Binding a Methionine-Rich Surface on an SCP2 Domain

This site posed the problem of covering a greasy, flexible surface while accommodating the polar groups scattered around it. The target, an SCP2 domain-containing protein from a Chloroflexota bacterium, presented methionines, a phenylalanine and a leucine alongside amide side chains and a lysine. Every structure and every effect on binding described here was predicted by computation, not measured.

The target sequence was: MASVADIFKALPSRFNAEKAGSFNASVLFDLSGDDGGQWHVVIANGQCDVGEGSIDNPTATIRMAASDYADMVSGKLNPMAAFMTGKVKVEGDLNTVMKFQQIFGM

The starting minibinder, 88 residues long, was: NFFILRMQLFFYLRFQKLDGSEKEREEIKNKLKDFVEDILENYPGSREAYEFIYENFKAVYKELKEQGLEKRAEIMEELIKVAEEYLQ

The two are predicted to dock like this:
Amino acid sequence: MASVADIFKALPSRFNAEKAGSFNASVLFDLSGDDGGQWHVVIANGQCDVGEGSIDNPTATIRMAASDYADMVSGKLNPMAAFMTGKVKVEGDLNTVMKFQQIFGM
Amino acid sequence: NFFILRMQLFFYLRFQKLDGSEKEREEIKNKLKDFVEDILENYPGSREAYEFIYENFKAVYKELKEQGLEKRAEIMEELIKVAEEYLQ
């Protein structure tokens, strides 16, 4: 199973610039448990930048267990189920999270 | 699938309220049923689309049961029955 770091390193390869258009936002991932940590994704000017660590004033923050995130990305955990069981907590702009899913094909 | 993402957001917002009174839970259940019925009546219109929604609902139900979230699972069971009517 890929590590969380591997997942975020690969994330730019999933970026769909057409779906992003002129959308600008920043998303902070606060992942708990083993292999956890903080990661940020900034979408601006038709590009994405991914980095480790926190950022100031993100447009949205996603909090979940690192293992659940890995399972969701790998297809082991249905995203709708993850949201409905409370495995995913969202702070800030929920529409940004939805757009993020569209842009990265999640 | 865009309509699955719309349902995901709508359900997420409503499930946050399910620890309230029985009356509040019943109201949320009815809003969810109305939303699902509206989507099914007005959006995909194909058997494949209905089957996709149905399978997603079953996956959610399974996970809710595994996590012991019985009140959410009961609501999900009702939504599965709504989707089943469109597969008849």

The binder met the target mainly through two helices. From helix 1, binder residues L5, Q8, L9, F11, Y12, L13 and F15 covered a patch that included the target's M80, F83, M84, L94 and M98. From helix 3, binder residues between N56 and Q67 lay along the target's N78, M80, A81, M84, T85 and K87. Each new design made one replacement in the working design, meaning the best one so far, and was judged against it.

Once the binder acquired L40A, the complex was predicted to be less stable. Position 40 lay in helix 2, and neither leucine nor alanine made lasting contact with the target, so the interface did not explain the result. The shorter side chain may have left the binder's own helices less well packed. L40 was retained.

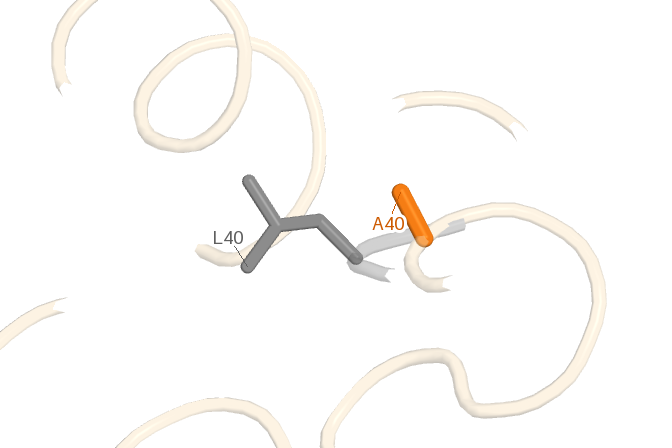
The L40A replacement, with the old side chain in gray and the new in orange; target residues, blue in the close-ups, were too distant to be drawn here. The close-ups each come from a single predicted structure, whose polar contacts are dashed; a bond that most other predictions lack is treated as absent in the text.

The call for A59E was that predicted binding went sharply down. The alanine, in helix 3, had rested against the target's N78, whereas the glutamate design could not be placed on the target with confidence. A spot suited to a methyl group probably had too little room, or too little water, for a longer, charged side chain. The replacement was discarded.

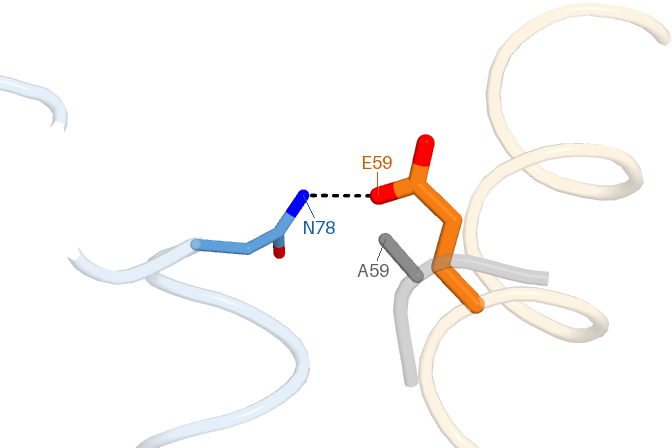
A59E beside target residue N78.

The takeaway for F11L was that modelled binding improved. The phenylalanine in helix 1 had touched the target's M80 and M84. Leucine kept only the contact with M84, while the binder's M7 now reached M80. A smaller hydrophobic side chain may have let the neighbouring residues settle more comfortably around these methionines. F11L became part of the working design.

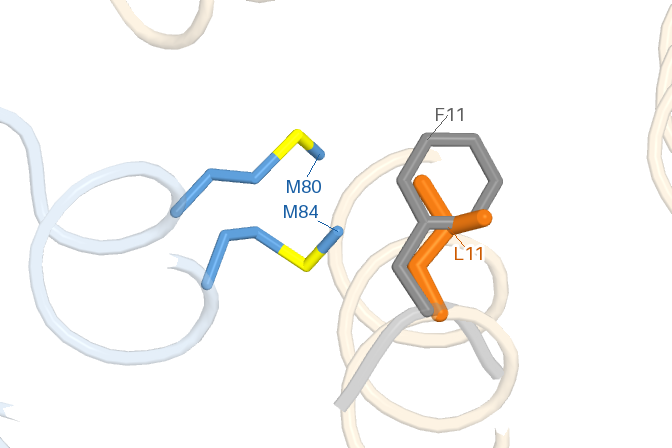
F11L with target residues M80 and M84.

With N56Q, the binder was expected to grip the target far worse. The asparagine in helix 3 had formed a hydrogen bond with the target's N78. Glutamine gave up that bond and lay against the target's M80, which in turn lost its contact with the binder's M7. Both side chains end in an amide, so the likely trouble was reach: an extra methylene can carry the group past its partner. N56 stayed.

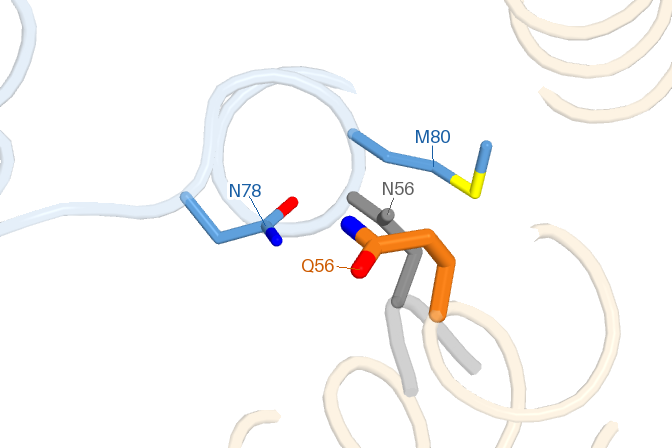
N56Q with target residues N78 and M80.

Next came V60I, which greatly worsened predicted binding. The valine in helix 3 had nestled among the target's M80, A81 and M84, and with isoleucine no reliable bound arrangement emerged. Although this exchange is usually thought conservative, even one added carbon may have been too much for an enclosed space. The working design kept valine.

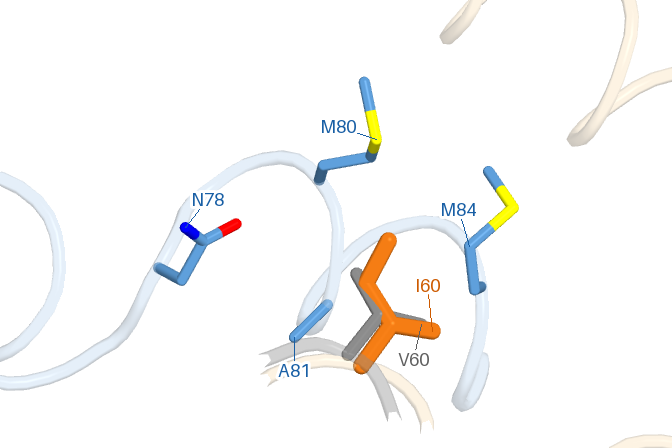
V60I among target residues N78, M80, A81 and M84.

When the binder acquired E63A, the computed complex became more stable. The glutamate in helix 3 had lain against the target's A81 and T85 and formed a salt bridge with its K87. Alanine only grazed A81 and T85, and the binder's M7 also lost touch with the target's M80, so the contacts alone did not account for the gain. One possibility is that holding a carboxylate so close to the target cost more in lost hydration than the salt bridge repaid. E63A was carried forward with F11L.

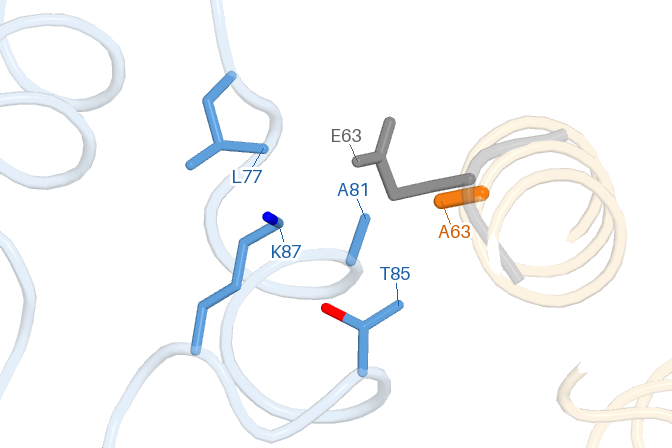
E63A with target residues L77, A81, T85 and K87.

V60I was then tried in this new background, and the call was that predicted binding fell steeply. Valine's contacts with the target's M80, A81 and M84 again gave way to a complex that could not be modelled with confidence. Trimming the side chain at position 63, a helical turn away, had apparently made no useful room for isoleucine, and V60 remained.

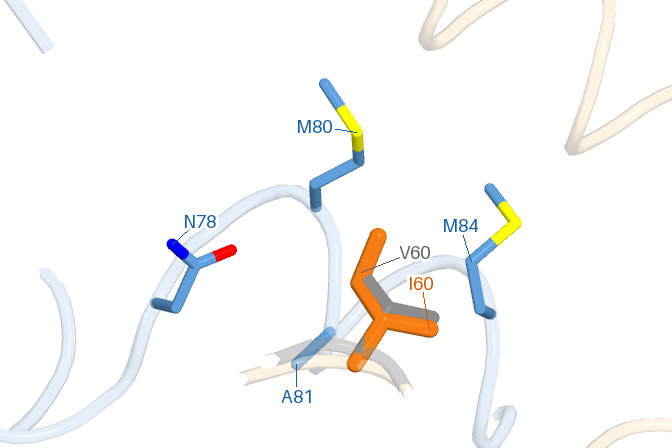
V60I in the binder carrying E63A, with target residues N78, M80, A81 and M84.

For F57R, the takeaway was that computed binding deteriorated badly. The phenylalanine in helix 3 had pressed against the target's M80, but the arginine design found no convincing position on the target. Aromatic rings pair well with methionine's polarizable sulfur and nonpolar carbons, and a strongly hydrated cation was presumably a poor substitute. F57 was kept.

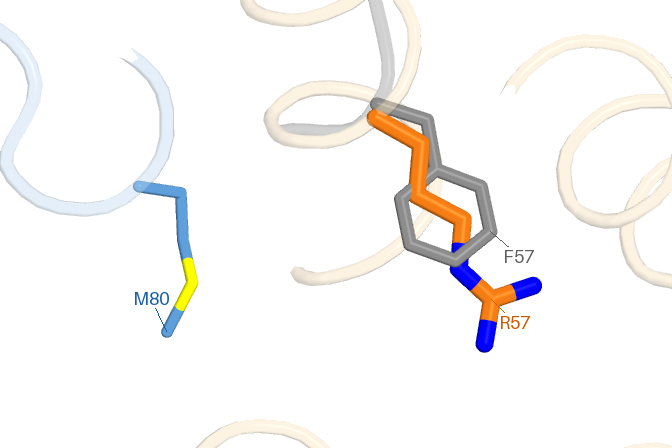
F57R next to target residue M80.

With Q8R, the binder's predicted grip was much weaker. The glutamine in helix 1 had done two jobs, lying against the target's M80 and F83 while hydrogen bonding to its Q101. Arginine did neither and merely brushed the target's M98, which the binder's L5 no longer contacted. The longer, charged side chain seemed to disturb the seating of the helix, and it was not adopted.

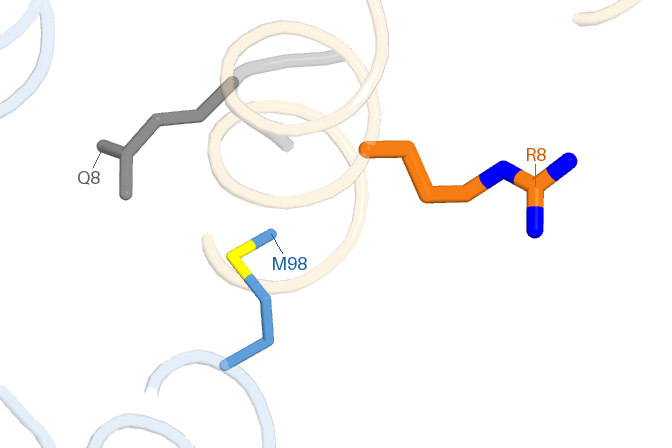
Q8R near target residue M98, with the old binder superimposed on the new pose.

The following design carried L5F, which worsened modelled binding. From helix 1, phenylalanine reached the same target residues as leucine had, namely M98, Q101 and Q102. Farther along the helix, however, the binder's Y12 lost its packing against the target's V90. The bulkier ring may have nudged the helix without gaining any new partner. Leucine stayed in place.

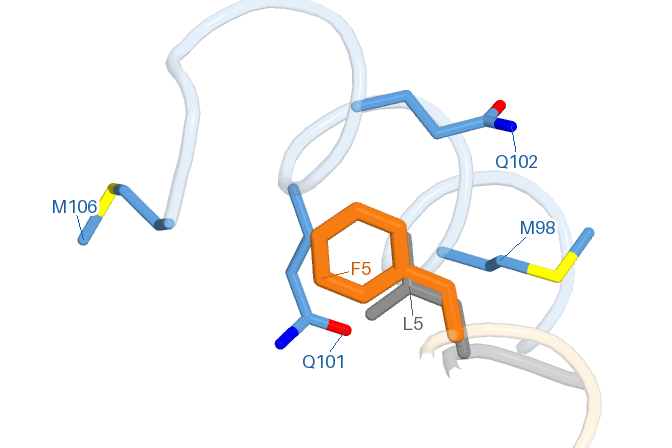
L5F with target residues M98, Q101, Q102 and M106.

After the binder acquired A63S, the complex was predicted to be far less stable. Serine, like alanine, made only glancing contact with the target's A81 and T85, so the contacts offered no explanation. Its hydroxyl may have been partly shielded from water without finding a hydrogen bond in return, a cost that alanine would avoid. The working design retained A63.

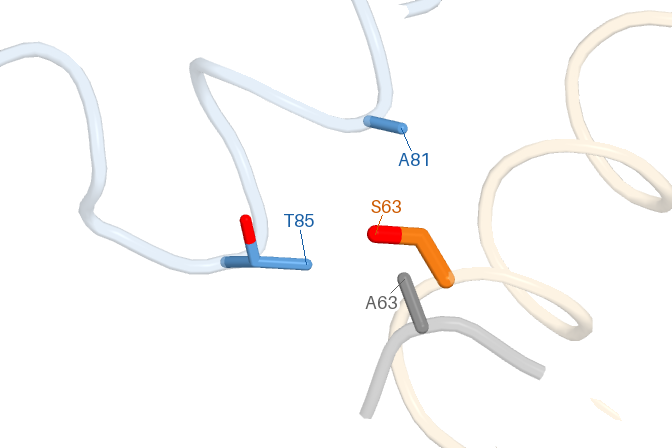
A63S facing target residues A81 and T85.

The call for L13F was that expected binding went far down. The leucine in helix 1 had met the target's L94, while phenylalanine kept no consistent contact with the target. Both are hydrophobic, which suggested that shape mattered here, with a branched aliphatic side chain fitting where a broad, rigid ring could not. The replacement was dropped.

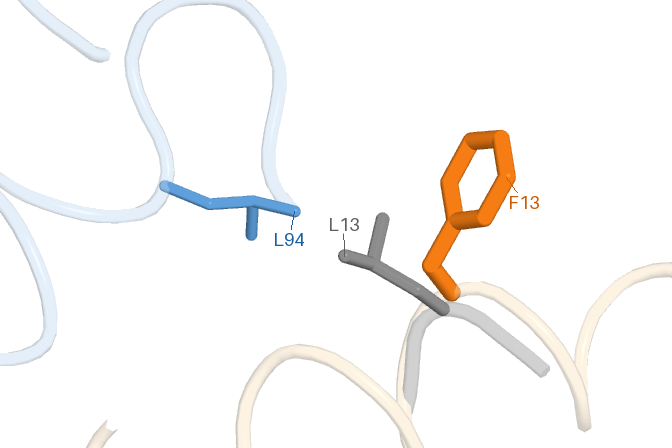
L13F near target residue L94.

The takeaway for A63L was a large deterioration in predicted binding. Where alanine had only skimmed the target's A81 and T85, leucine lay against both and reached K87 as well. The added contact may really have been crowding that held helix 3 away from its best position. Taken with glutamate and serine, this suggested that position 63 needed to be both small and nonpolar, and alanine stayed.

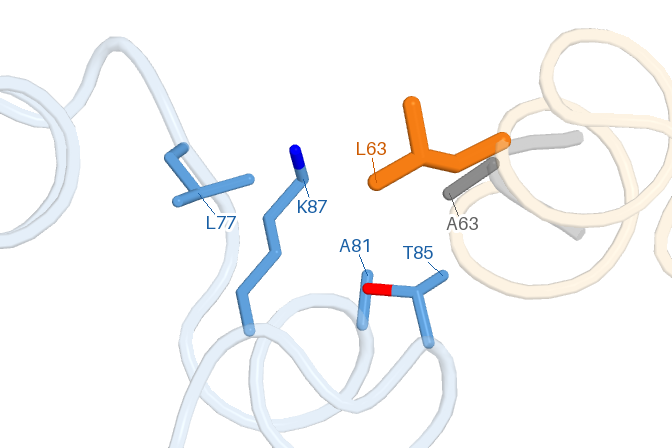
A63L with target residues L77, A81, T85 and K87.

With F57D, the binder was computed to hold the target far less well. The ring that had covered the target's M80 was gone, and no dependable model of the complex resulted. Since both a positive and a negative side chain had now fared badly at this helix 3 position, the loss of nonpolar packing was a likelier cause than the sign of the charge. F57 again remained.

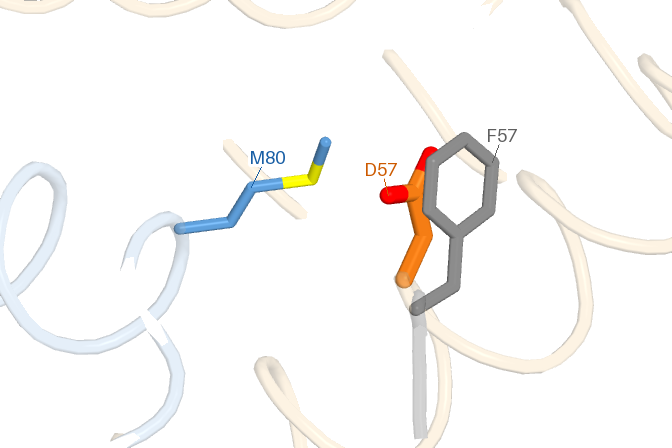
F57D next to target residue M80.

Then came Q67E, which improved predicted binding. The glutamine in helix 3 had rested on the target's T85. Glutamate, almost identical in shape, preserved that contact and added a salt bridge to the target's K87. This was the lysine once paired with the binder's E63, and position 67 plausibly let a carboxylate reach it while staying better hydrated. Q67E joined F11L and E63A in the working design.

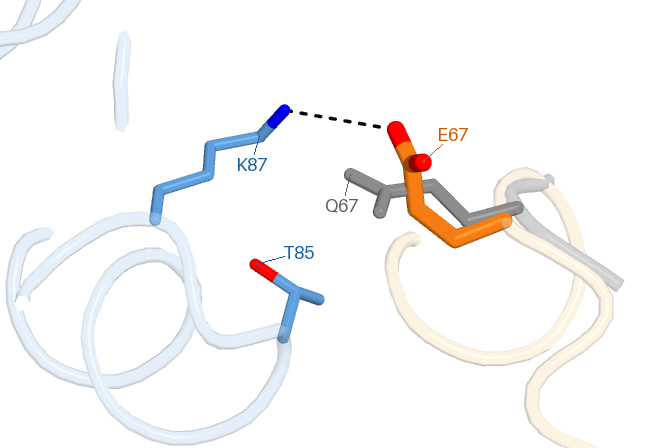
Q67E with target residues T85 and K87.

Once the binder acquired L9Y, the modelled complex was less stable. The leucine in helix 1 had contacted the target's L94. Tyrosine touched the target's F83, L94, V97, M98 and Q101 and hydrogen bonded to Q101. In addition, the binder's F2 reached the target's Q102, and the binder's Q8 bonded to the target backbone at M80. These gains did not explain the outcome, though fitting the large ring may have introduced strain that outweighed them. L9 was retained.

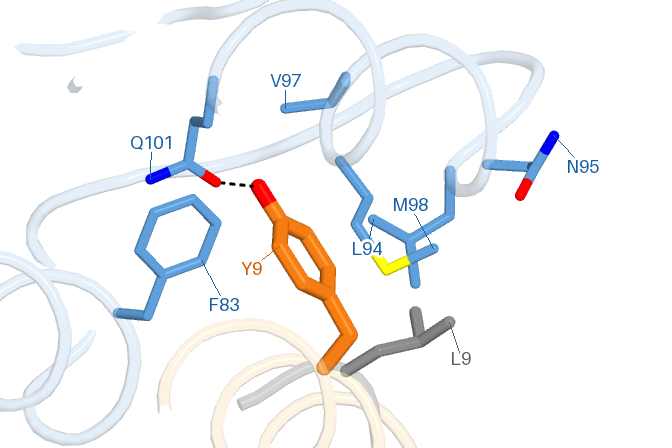
L9Y among target residues F83, L94, N95, V97, M98 and Q101.

For R72Y, the call was that computed binding dropped sharply. Arginine had reached from helix 4 to hydrogen bond with the target backbone at M84, whereas tyrosine found no lasting partner. The binder's F57 also came away from the target's M80, and its L64 and L69 from the target's T85. New contacts appeared on helix 1, where M7 met the target's M80 and Q8 met its P79 and bonded to the M80 backbone. The pattern suggested that the binder had tilted on losing an anchor, and R72 was kept.

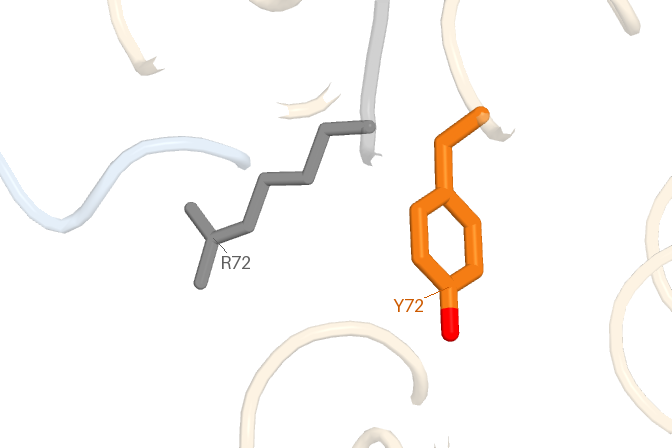
R72Y, with the old binder superimposed on the new pose and no target residue near enough to be drawn.

With Q8Y, the binder was predicted to grip the target much worse. Tyrosine kept glutamine's contact with the target's M80 but lost both F83 and the hydrogen bond to Q101. The binder's L5 also parted from the target's Q101, and its L64 from the target's M84. As with arginine, a larger side chain apparently could not reproduce glutamine's combination of close fit and a well-placed amide. Q8 stayed.

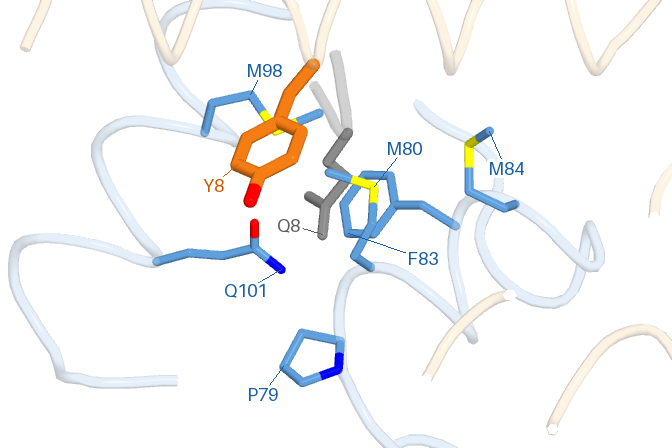
Q8Y among target residues P79, M80, F83, M84, M98 and Q101.

The best design overall carried F11L, E63A and Q67E. It was predicted to bind far better than the starting binder, and its interface was modelled with confidence.

Its sequence was: NFFILRMQLFLYLRFQKLDGSEKEREEIKNKLKDFVEDILENYPGSREAYEFIYENFKAVYKALKEEGLEKRAEIMEELIKVAEEYLQ

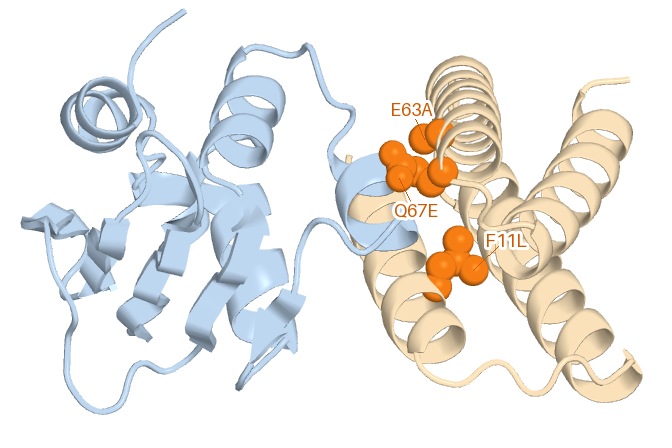
The whole final complex, with the target in pale blue, the binder in pale orange and the side chains that differ from the start as orange spheres.

The predictions favored a binder that covered this target's nonpolar surface with closely sized hydrophobic side chains. On helix 1, that meant L5 against the target's M98, L9 and L13 against its L94, and L11 against its M84; at each of these positions leucine did better than the aromatic alternative tried. On helix 3, it meant F57 against the target's M80, and valine at position 60 among the target's M80, A81 and M84. The binder's Y12, F15, L64 and L69 also lined the interface, with Y12 hydrogen bonding to the target backbone at V90, but they were never varied.

Among polar contacts, the predictions favored the binder's Q8 paired with the target's Q101, N56 with the target's N78, R72 with the target backbone at M84, and E67 with the target's K87. Where helix 3 passed close to the target, at positions 59 and 63, they favored alanine. The changes to avoid were charge at binder positions 57 and 59, polarity or bulk at 63, extra size at 60, longer side chains at 8 and 56, loss of the arginine at 72, and trimming L40 away from the interface. Overall, predicted binding depended more on how well each side chain fitted than on how much of the target it touched.